Biochemist: The surface our binder covers is a largely hydrophobic, phenylalanine-rich helix on a Clostridium flavodoxin.

The target sequence: MKTVIIYSTKHEFTKDCSIKLSQKLNGDVELFNLKENNDVKLDQYDNVIIGSPIYMGQILKEIQKFCMENLDKLKDKNIGLFLCGMSEEKKMQEFFNAFPEALLNKSIVKECFGGAFIFKKMNFFEKFIVKRITKSSDDMMKNEEENIDKFAQKFNLIEK

The starting binder, a helical minibinder: HVTEQEITDAVRTAVSRAQQLGYDLDVGETAQRIVNDGSNRELLEKLARAVKLEANGEPFDEDELEALVDQLIDIIEALA

Computed backbone of the complex, before any changes:
Amino acid sequence: MKTVIIYSTKHEFTKDCSIKLSQKLNGDVELFNLKENNDVKLDQYDNVIIGSPIYMGQILKEIQKFCMENLDKLKDKNIGLFLCGMSEEKKMQEFFNAFPEALLNKSIVKECFGGAFIFKKMNFFEKFIVKRITKSSDDMMKNEEENIDKFAQKFNLIEK
Amino acid sequence: HVTEQEITDAVRTAVSRAQQLGYDLDVGETAQRIVNDGSNRELLEKLARAVKLEANGEPFDEDELEALVDQLIDIIEALA
């Protein structure tokens, strides 16, 4: 089976997560960055994983456009979705707000890959910046590797 | 006393974190606009001094640093 991870990123974090995920998936896995090229040929893939950072409840515009333009083809694929963000408490709400309902219903795995910031280890300057922007003083570092493993385990089971 | 580079570095750090956390900003352009606006000067000098004290492990006023960060993020949000 052939898998593509389609992602976009404003920074390096979502790219790093996509690479880590690809290393844990079975079979042929290709990475496709929509920031670099928007001409992905979906017909050759059995599995499509779509990932984006989430900003203020929204995924990146190029990911939104890709999902909407390819919805009919995506319905015939095994779908995985991931978001790179910090909101564990509103995980399902963020997915419902970010992706078309038809794609969400088709998806077999949905996971949040958290940020790499260990809030307890930040200096006060950095903590105050993060606190002010995210309205949270709690540790925003999440077990990103653990959630990536969970995604891969669930997705690999389907291929057996 | 703080240098121009120390001020610029502190501002770039804040803008870079804001960008990483979701603001649609160019870090270099935004930082330059903030540093070049003379109305920000007193804020930025106080901020950079507090950041320098923390970086050196010297005593600093945490409540003051938080208030200075709040003001800087307000400026960054206005430019986003």

Structural biologist: Every structure and binding effect here is computed by a model, not measured. Each step is compared with the parent, the best design so far.

Biochemist: The first step is G22P, E66K and D74E. Binder G22, in a loop, has no steady contact. On helix 4, E66 lies against target F128 and pairs with K131, while D74 pairs with target R132. Does the predicted hold change?

Structural biologist: Yes, it weakens, and the model cannot place the binder reliably. Lysine facing target K131 may turn attraction into repulsion, though the changes aren't separable.

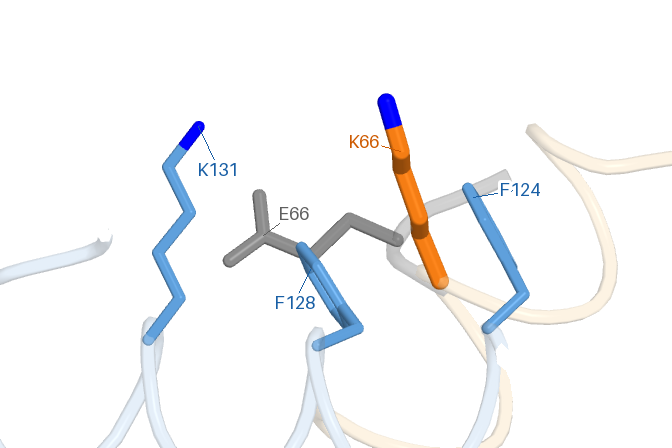
E66K near target F124, F128 and K131, with the old side chain gray, the new one orange and target residues blue. Only one of the repeated predictions is pictured each time, with dashes for its possible hydrogen bonds; the text goes by what most predictions agree on, which may be fewer bonds.

Biochemist: Next, E62Q, E66A and V69Q, all on helix 4. E62 touches target F124, E66 meets F128 and K131, and V69 nestles among F125, F128 and I129. Does this retain, exceed or fall short of the parent's binding?

Structural biologist: It is predicted to fall short, with no dependable pose. A polar amide probably suits valine's greasy surroundings poorly, and alanine cannot form a salt bridge.

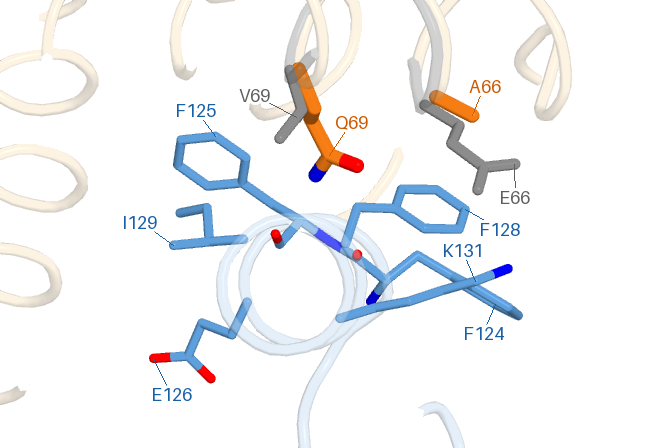
V69Q and E66A, overlaid on the parent's pose, near target F125, F128, I129 and K131.

Biochemist: Binder A10 on helix 1, V51 on helix 3 and L65 on helix 4 all contact target F125, and L65 also reaches F124 and F128. True or false: A10W, V51Y and L65I weaken binding.

Structural biologist: True, as modelled, and the placement is uncertain. Two large aromatics may overfill the space for target F125.

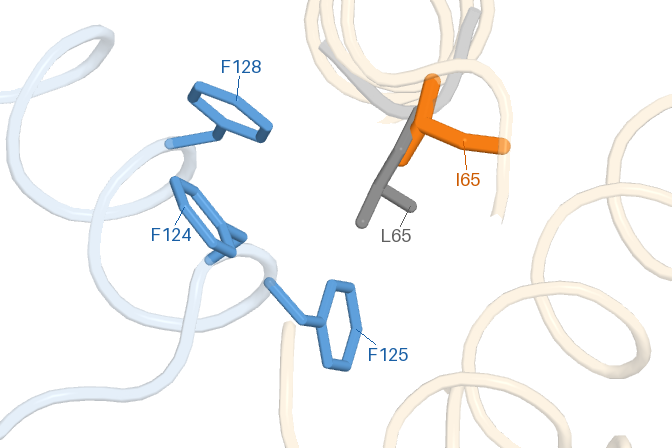
L65I, overlaid on the parent's pose, near target F124, F125 and F128.

Biochemist: Now G22W, I73Y and E77Q. Binder G22 has no regular partner, I73 rests on target R132 and I133, and E77 pairs with R132. Is affinity expected to increase?

Structural biologist: No, a decrease is expected, without a trustworthy pose. Glutamine gives up a charge beside the target arginine, and the aromatics may be hard to accommodate.

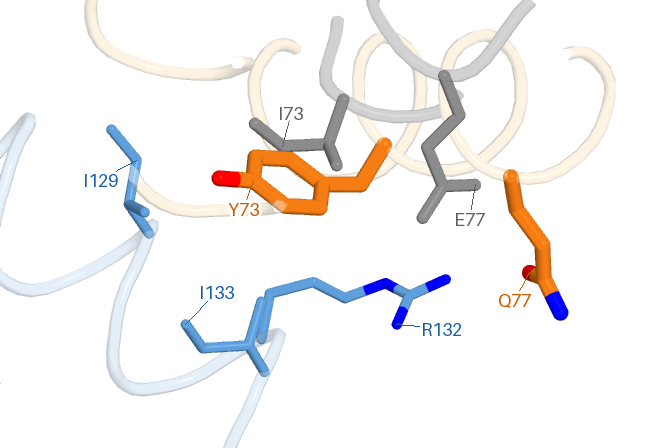
I73Y and E77Q near target I129, R132 and I133.

Biochemist: Do Q20H, L21S and E66D improve binding? On helix 1, Q20 grazes target Y55 and L21 covers V130, I133 and T134. Binder E66 has target F128 and K131.

Structural biologist: No, predicted binding is worse, and no clear arrangement emerges. Serine plausibly leaves leucine's hydrophobic patch uncovered.

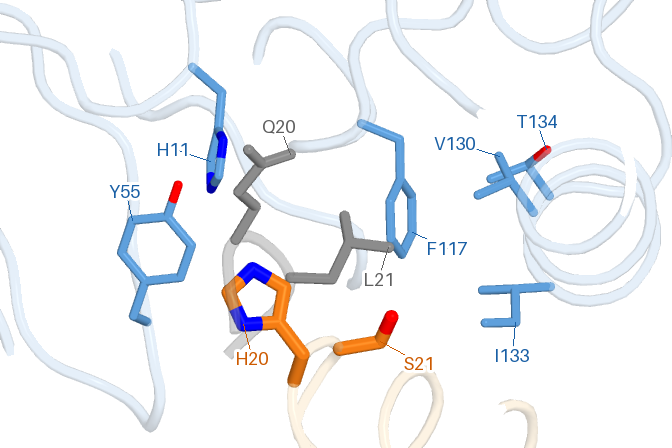
L21S and Q20H near target Y55, V130, I133 and T134.

Biochemist: Suppose we swap in L21G, E62Y and V69N. Binder L21 covers that same patch, E62 touches target F124, and V69 sits among F125, F128 and I129. Any difference in grip?

Structural biologist: Yes, the modelled grip loosens and the pose is unresolved. Positions 21 and 69 again lose nonpolar side chains, a likely cost, and glycine also tends to destabilize helices.

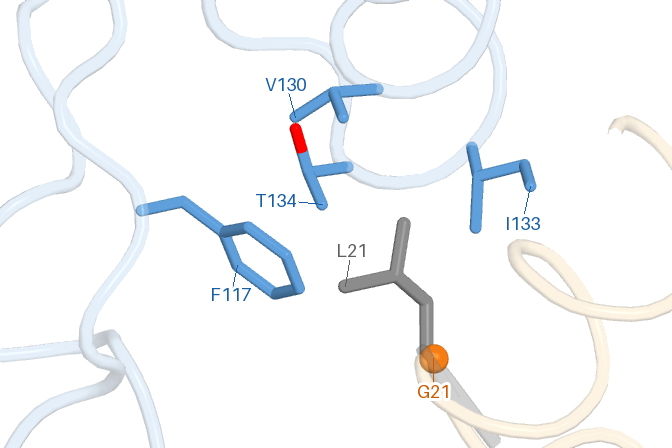
L21G, overlaid on the parent's pose, near target V130, I133 and T134.

Biochemist: Take Q20H, E54M and F60M. Binder Q20 brushes target Y55, and loop residue F60 leans on F124. Binder E54, on helix 3, contacts target N123 and F124 and hydrogen-bonds to the backbone of F124 and F125. How does this compare?

Structural biologist: It falls short in the prediction, with no convincing placement. Glutamate can accept hydrogen bonds from exposed backbone amides at the start of the target helix, a role methionine probably cannot fill.

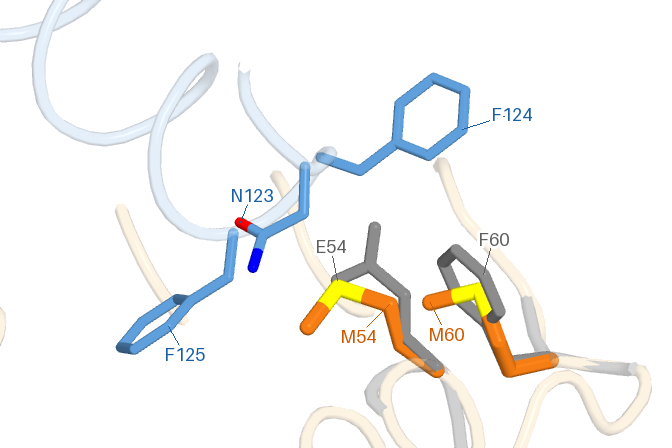
E54M and F60M, overlaid on the parent's pose, near target N123, F124 and F125.

Biochemist: Then T13I, S16D and V51A. Binder T13 and V51 touch target F125, while S16, on helix 1, has no steady contact. True or false: this binds more weakly.

Structural biologist: False, it is predicted to bind far more strongly and becomes the parent. Binder I13 spans target Y55, M56 and F125, while D16 touches M56 and hydrogen-bonds to the backbone of M56 and G57. Binder A51 keeps F125, though L65 loses F124. Binder D9 and R12 also gain target M56, R12 with a backbone hydrogen bond. Helix 1 seems to secure this target loop as a second anchor, through nonpolar bulk and hydrogen bonding together, but no single change can take the credit.

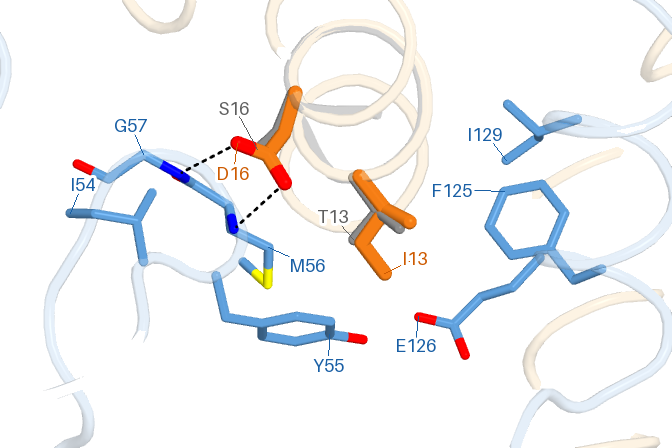
T13I and S16D near target Y55, M56, G57 and F125, with the old binder overlaid on the new pose.

Biochemist: On that parent, consider L21M, L65M and D70Y. Binder L21 now contacts target F117, V130, I133, T134 and M140, L65 contacts F125 and F128, and D70 pairs with R132. Should affinity rise?

Structural biologist: No, a large decrease is expected, and the pose becomes unreliable. Tyrosine removes a charge partner for target R132, which may matter, but the methionines' share is unknown.

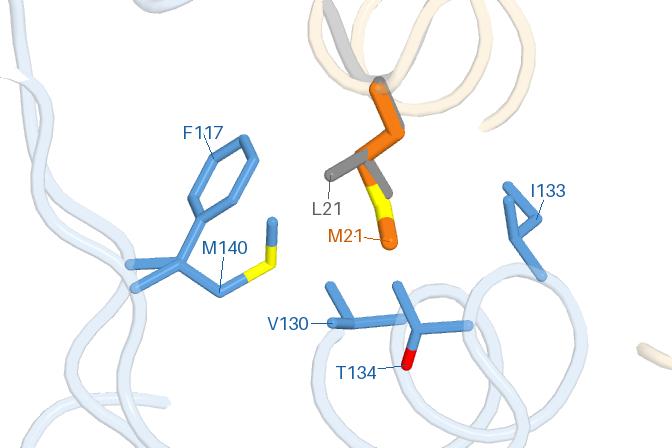
L21M, overlaid on the parent's pose, near target F117, V130, I133, T134 and M140.

Biochemist: Are A10G, I13V and L47I any better? Binder A10, I13 and helix 3's L47 all meet target F125, with I13 also on Y55 and M56.

Structural biologist: No, computed binding is much worse, with no settled pose. Trimming two side chains and reshaping a third may loosen the pocket around target F125.

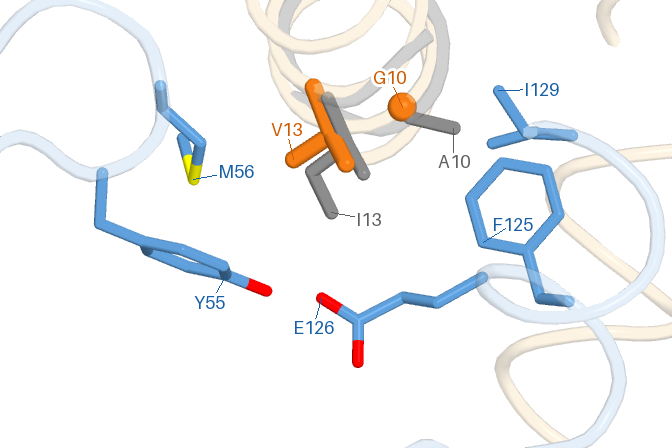
I13V and A10G, overlaid on the parent's pose, near target Y55, M56 and F125.

Biochemist: What about T8S, N36S and A48V, on helices 1, 2 and 3? None of the old residues steadily touches the target. Does the hold differ?

Structural biologist: Yes, the predicted hold drops sharply, and the binder's position is uncertain. Contacts don't explain this; perhaps its own fold is disturbed.

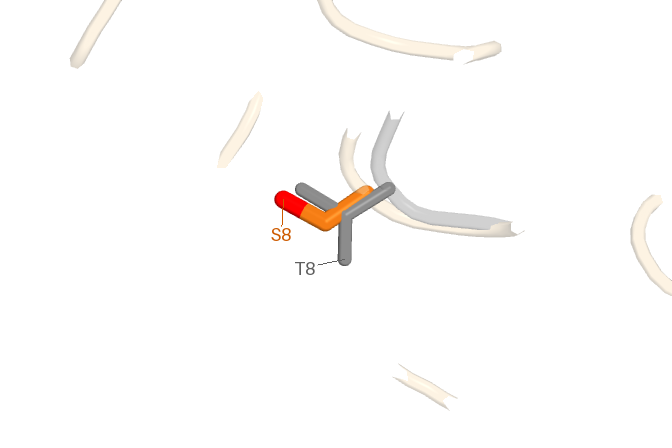
T8S, overlaid on the parent's pose, with no target residue close enough to draw.

Biochemist: Now R17I, D24N and K46R. Binder R17, on helix 1, lies against target Y55, F117 and I129 and pairs with E126. Binder D24, in a loop, pairs with target K90, and K46 has no steady partner. Above, below or level with the parent?

Structural biologist: Far above it in predicted binding, so all three carry forward. Binder I17 sits against target F117, E126 and I129, while N24 and R46 make no lasting contact. Binder D16 gains target Y55, Q19 gains K91, and Q20 hydrogen-bonds to the backbone of target I54. Two salt bridges go, so a compact hydrophobe at 17 may let helix 1 seat better, although that change isn't isolated.

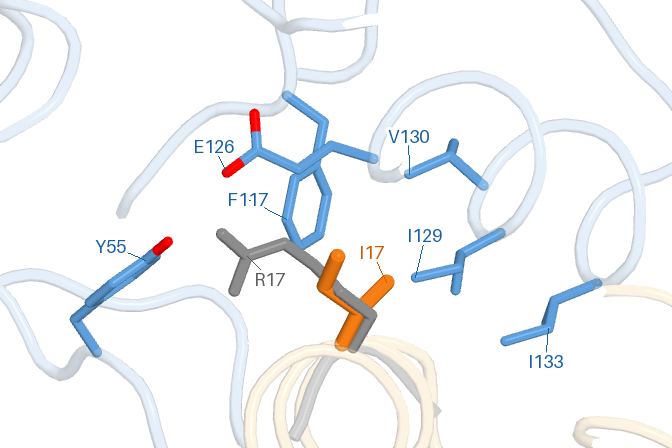
R17I near target Y55, F117, E126 and I129.

Biochemist: Binder L47 touches target F125, F60 touches F124, and D74 pairs with R132. True or false: L47R, F60Y and D74Q weaken binding.

Structural biologist: True, and greatly, the model says. Binder R47 and Y60 keep those partners, but Q74 only skims target R132. Binder E54 loses its hydrogen bond to target F125, L65 loses F128, and Q19 loses K91. A charge in the phenylalanine pocket and a missing salt bridge could both contribute.

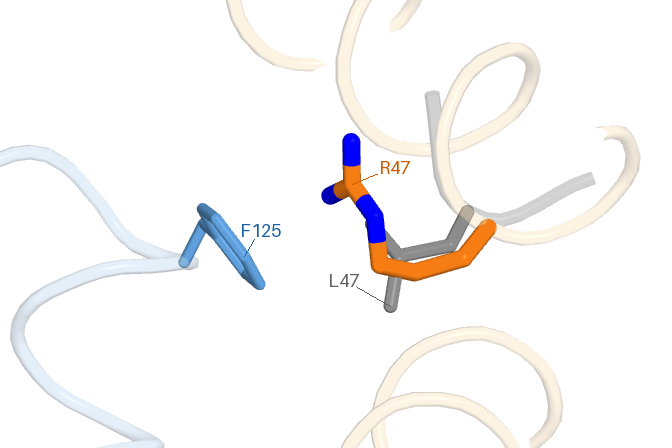
L47R near target F125.

Biochemist: Next, L21M, D26H and E62A. Binder L21 covers target F117, V130, I133, T134 and M140, D26 grazes K91, and E62 touches F124. Would you expect higher affinity?

Structural biologist: No, essentially no change is expected, and the parent stays. Binder M21 keeps all but target V130, which I17 picks up. Binder H26 still grazes target K91, A62 just brushes F128, and L65 loses F124. Methionine apparently substitutes adequately here, hinting that L65M or D70Y caused the earlier drop, albeit on another parent.

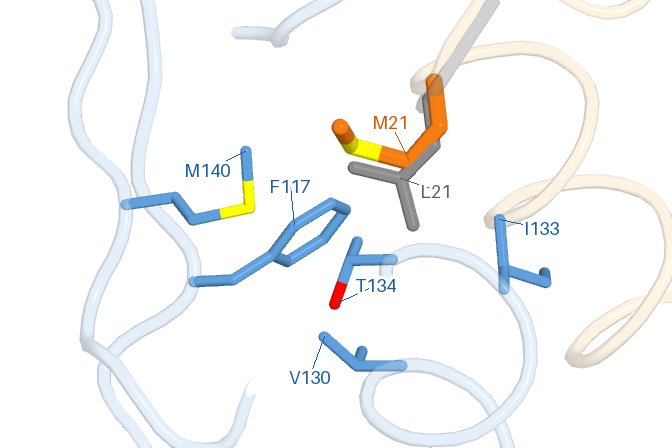
L21M near target F117, V130, I133, T134 and M140.

Biochemist: Do D16S, E62A and I73Q help? Binder D16 contacts target Y55 and M56 and bonds to the M56 and G57 backbone. Binder E62 touches target F124, and I73 rests on R132 and I133.

Structural biologist: No, modelled binding is worse. Binder S16 loses target Y55 and the M56 hydrogen bond, and Q20 loses its bond to target I54, though Q19 and D26 gain hydrogen bonds elsewhere. Binder Q73 keeps its neighbours, and A62 again skims target F128. Since E62A appeared tolerable before, I suspect weaker loop anchoring or the polar residue at 73.

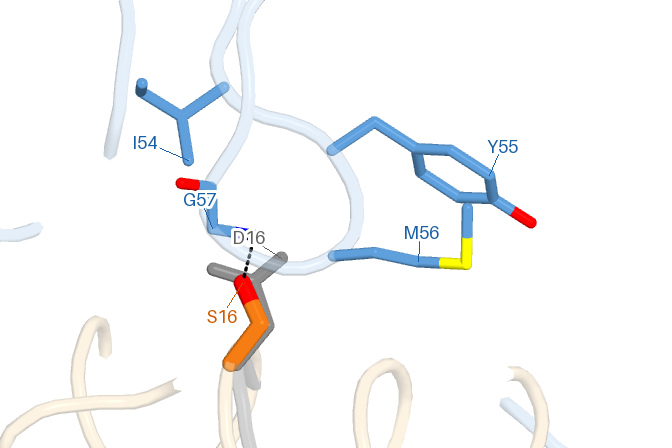
D16S near target I54, Y55, M56 and G57.

Biochemist: And if we swap in D16S, I17R and L65Q? Binder D16 holds that target loop, I17 meets F117, E126 and I129, and L65 meets F124, F125 and F128. Does the grip change?

Structural biologist: Yes, it is predicted to weaken greatly, leaving no credible pose. Two changes from the improved designs are reversed, and a polar amide faces three target phenylalanines; each could cost something.

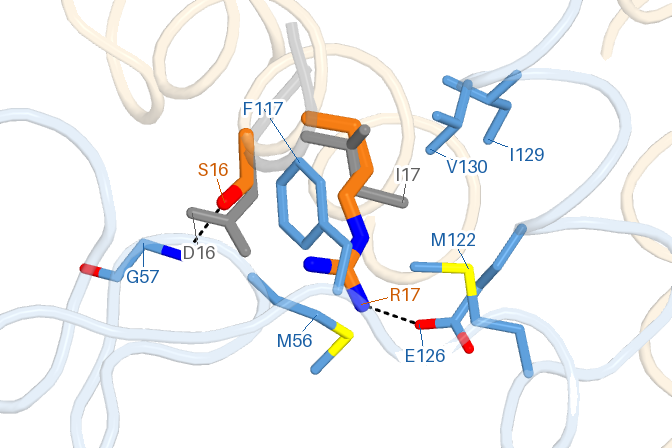
I17R and D16S, overlaid on the parent's pose, near target M56, G57, F117, E126 and I129.

Biochemist: Consider I13Y, A18L and Y23M. Binder I13 spans target Y55, M56 and F125, A18 on helix 1 grazes I133, and loop residue Y23 rests on I133. Does this match, beat or trail the parent?

Structural biologist: It trails badly in computed binding. Binder Y13 keeps its partners and adds a hydrogen bond to target E126, and L18 presses on I133. But M23 has no steady contact, and A10 loses target F125. The added bulk may spoil the fit despite the new contacts.

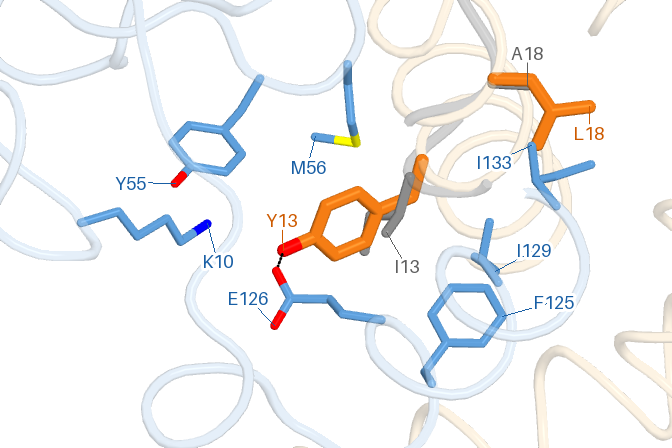
I13Y and A18L near target Y55, M56, F125, E126 and I133.

Biochemist: Binder I17 meets target F117, E126 and I129, E66 touches F128, and I73 rests on R132 and I133. True or false: I17T, E66P and I73T weaken binding.

Structural biologist: True, by a wide predicted margin. Binder T17 contacts target I129 and V130 but loses F117 and E126, and T73 loses I133. Binder P66 keeps target F128, yet L65's contact and E54's hydrogen bond with F125 disappear. Threonines offer less hydrophobic surface, and proline may distort helix 4.

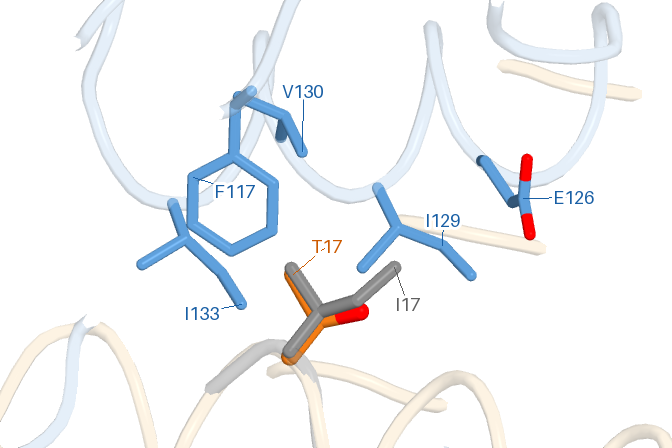
I17T near target F117, E126, I129 and V130.

Biochemist: Which design comes out best overall?

Structural biologist: The one carrying T13I, S16D, R17I, D24N, K46R and V51A. It is predicted to bind far better than the start, with a confidently modelled interface.

Its sequence: HVTEQEITDAVRIAVDIAQQLGYNLDVGETAQRIVNDGSNRELLERLARAAKLEANGEPFDEDELEALVDQLIDIIEALA

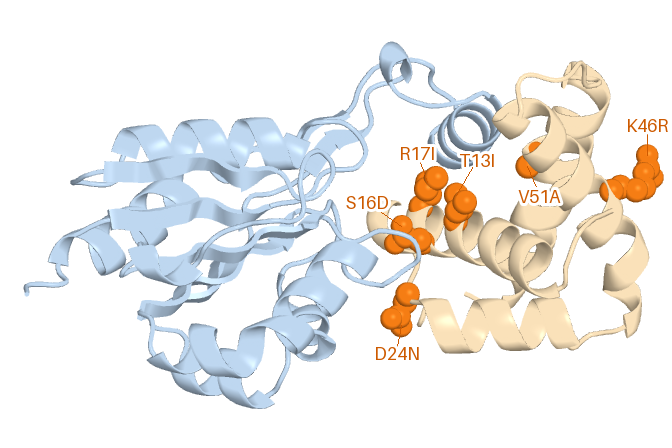
The final complex, with the target pale blue, the binder pale orange and side chains differing from the start as orange spheres.

Biochemist: So what does this target want from a binder?

Structural biologist: The predictions favor a snug nonpolar cradle for target F124, F125, F128 and I129, built from small binder residues at 10, 14 and 51, aliphatic ones at 47, 65 and 69, and F60. Isoleucine at binder 13 links target F125 to Y55 and M56. Binder I17, leucine or methionine at 21, Y23 and I73 extend the cover across target F117 and I133.

Around that core, they favor hydrogen bonds to exposed target backbone: binder R12, D16 and Q20 to the loop from I54 to G57, and binder E54 to F124 and F125. Acidic binder residues at 70, 74 and 77 complement target R132.

Because changes came in groups, individual preferences remain inferences. Still, the predictions argue against polar or charged side chains in the cradle, bulky aromatics at binder 10, 13 or 51, glycine or proline within the helices, and removing the acids facing target R132.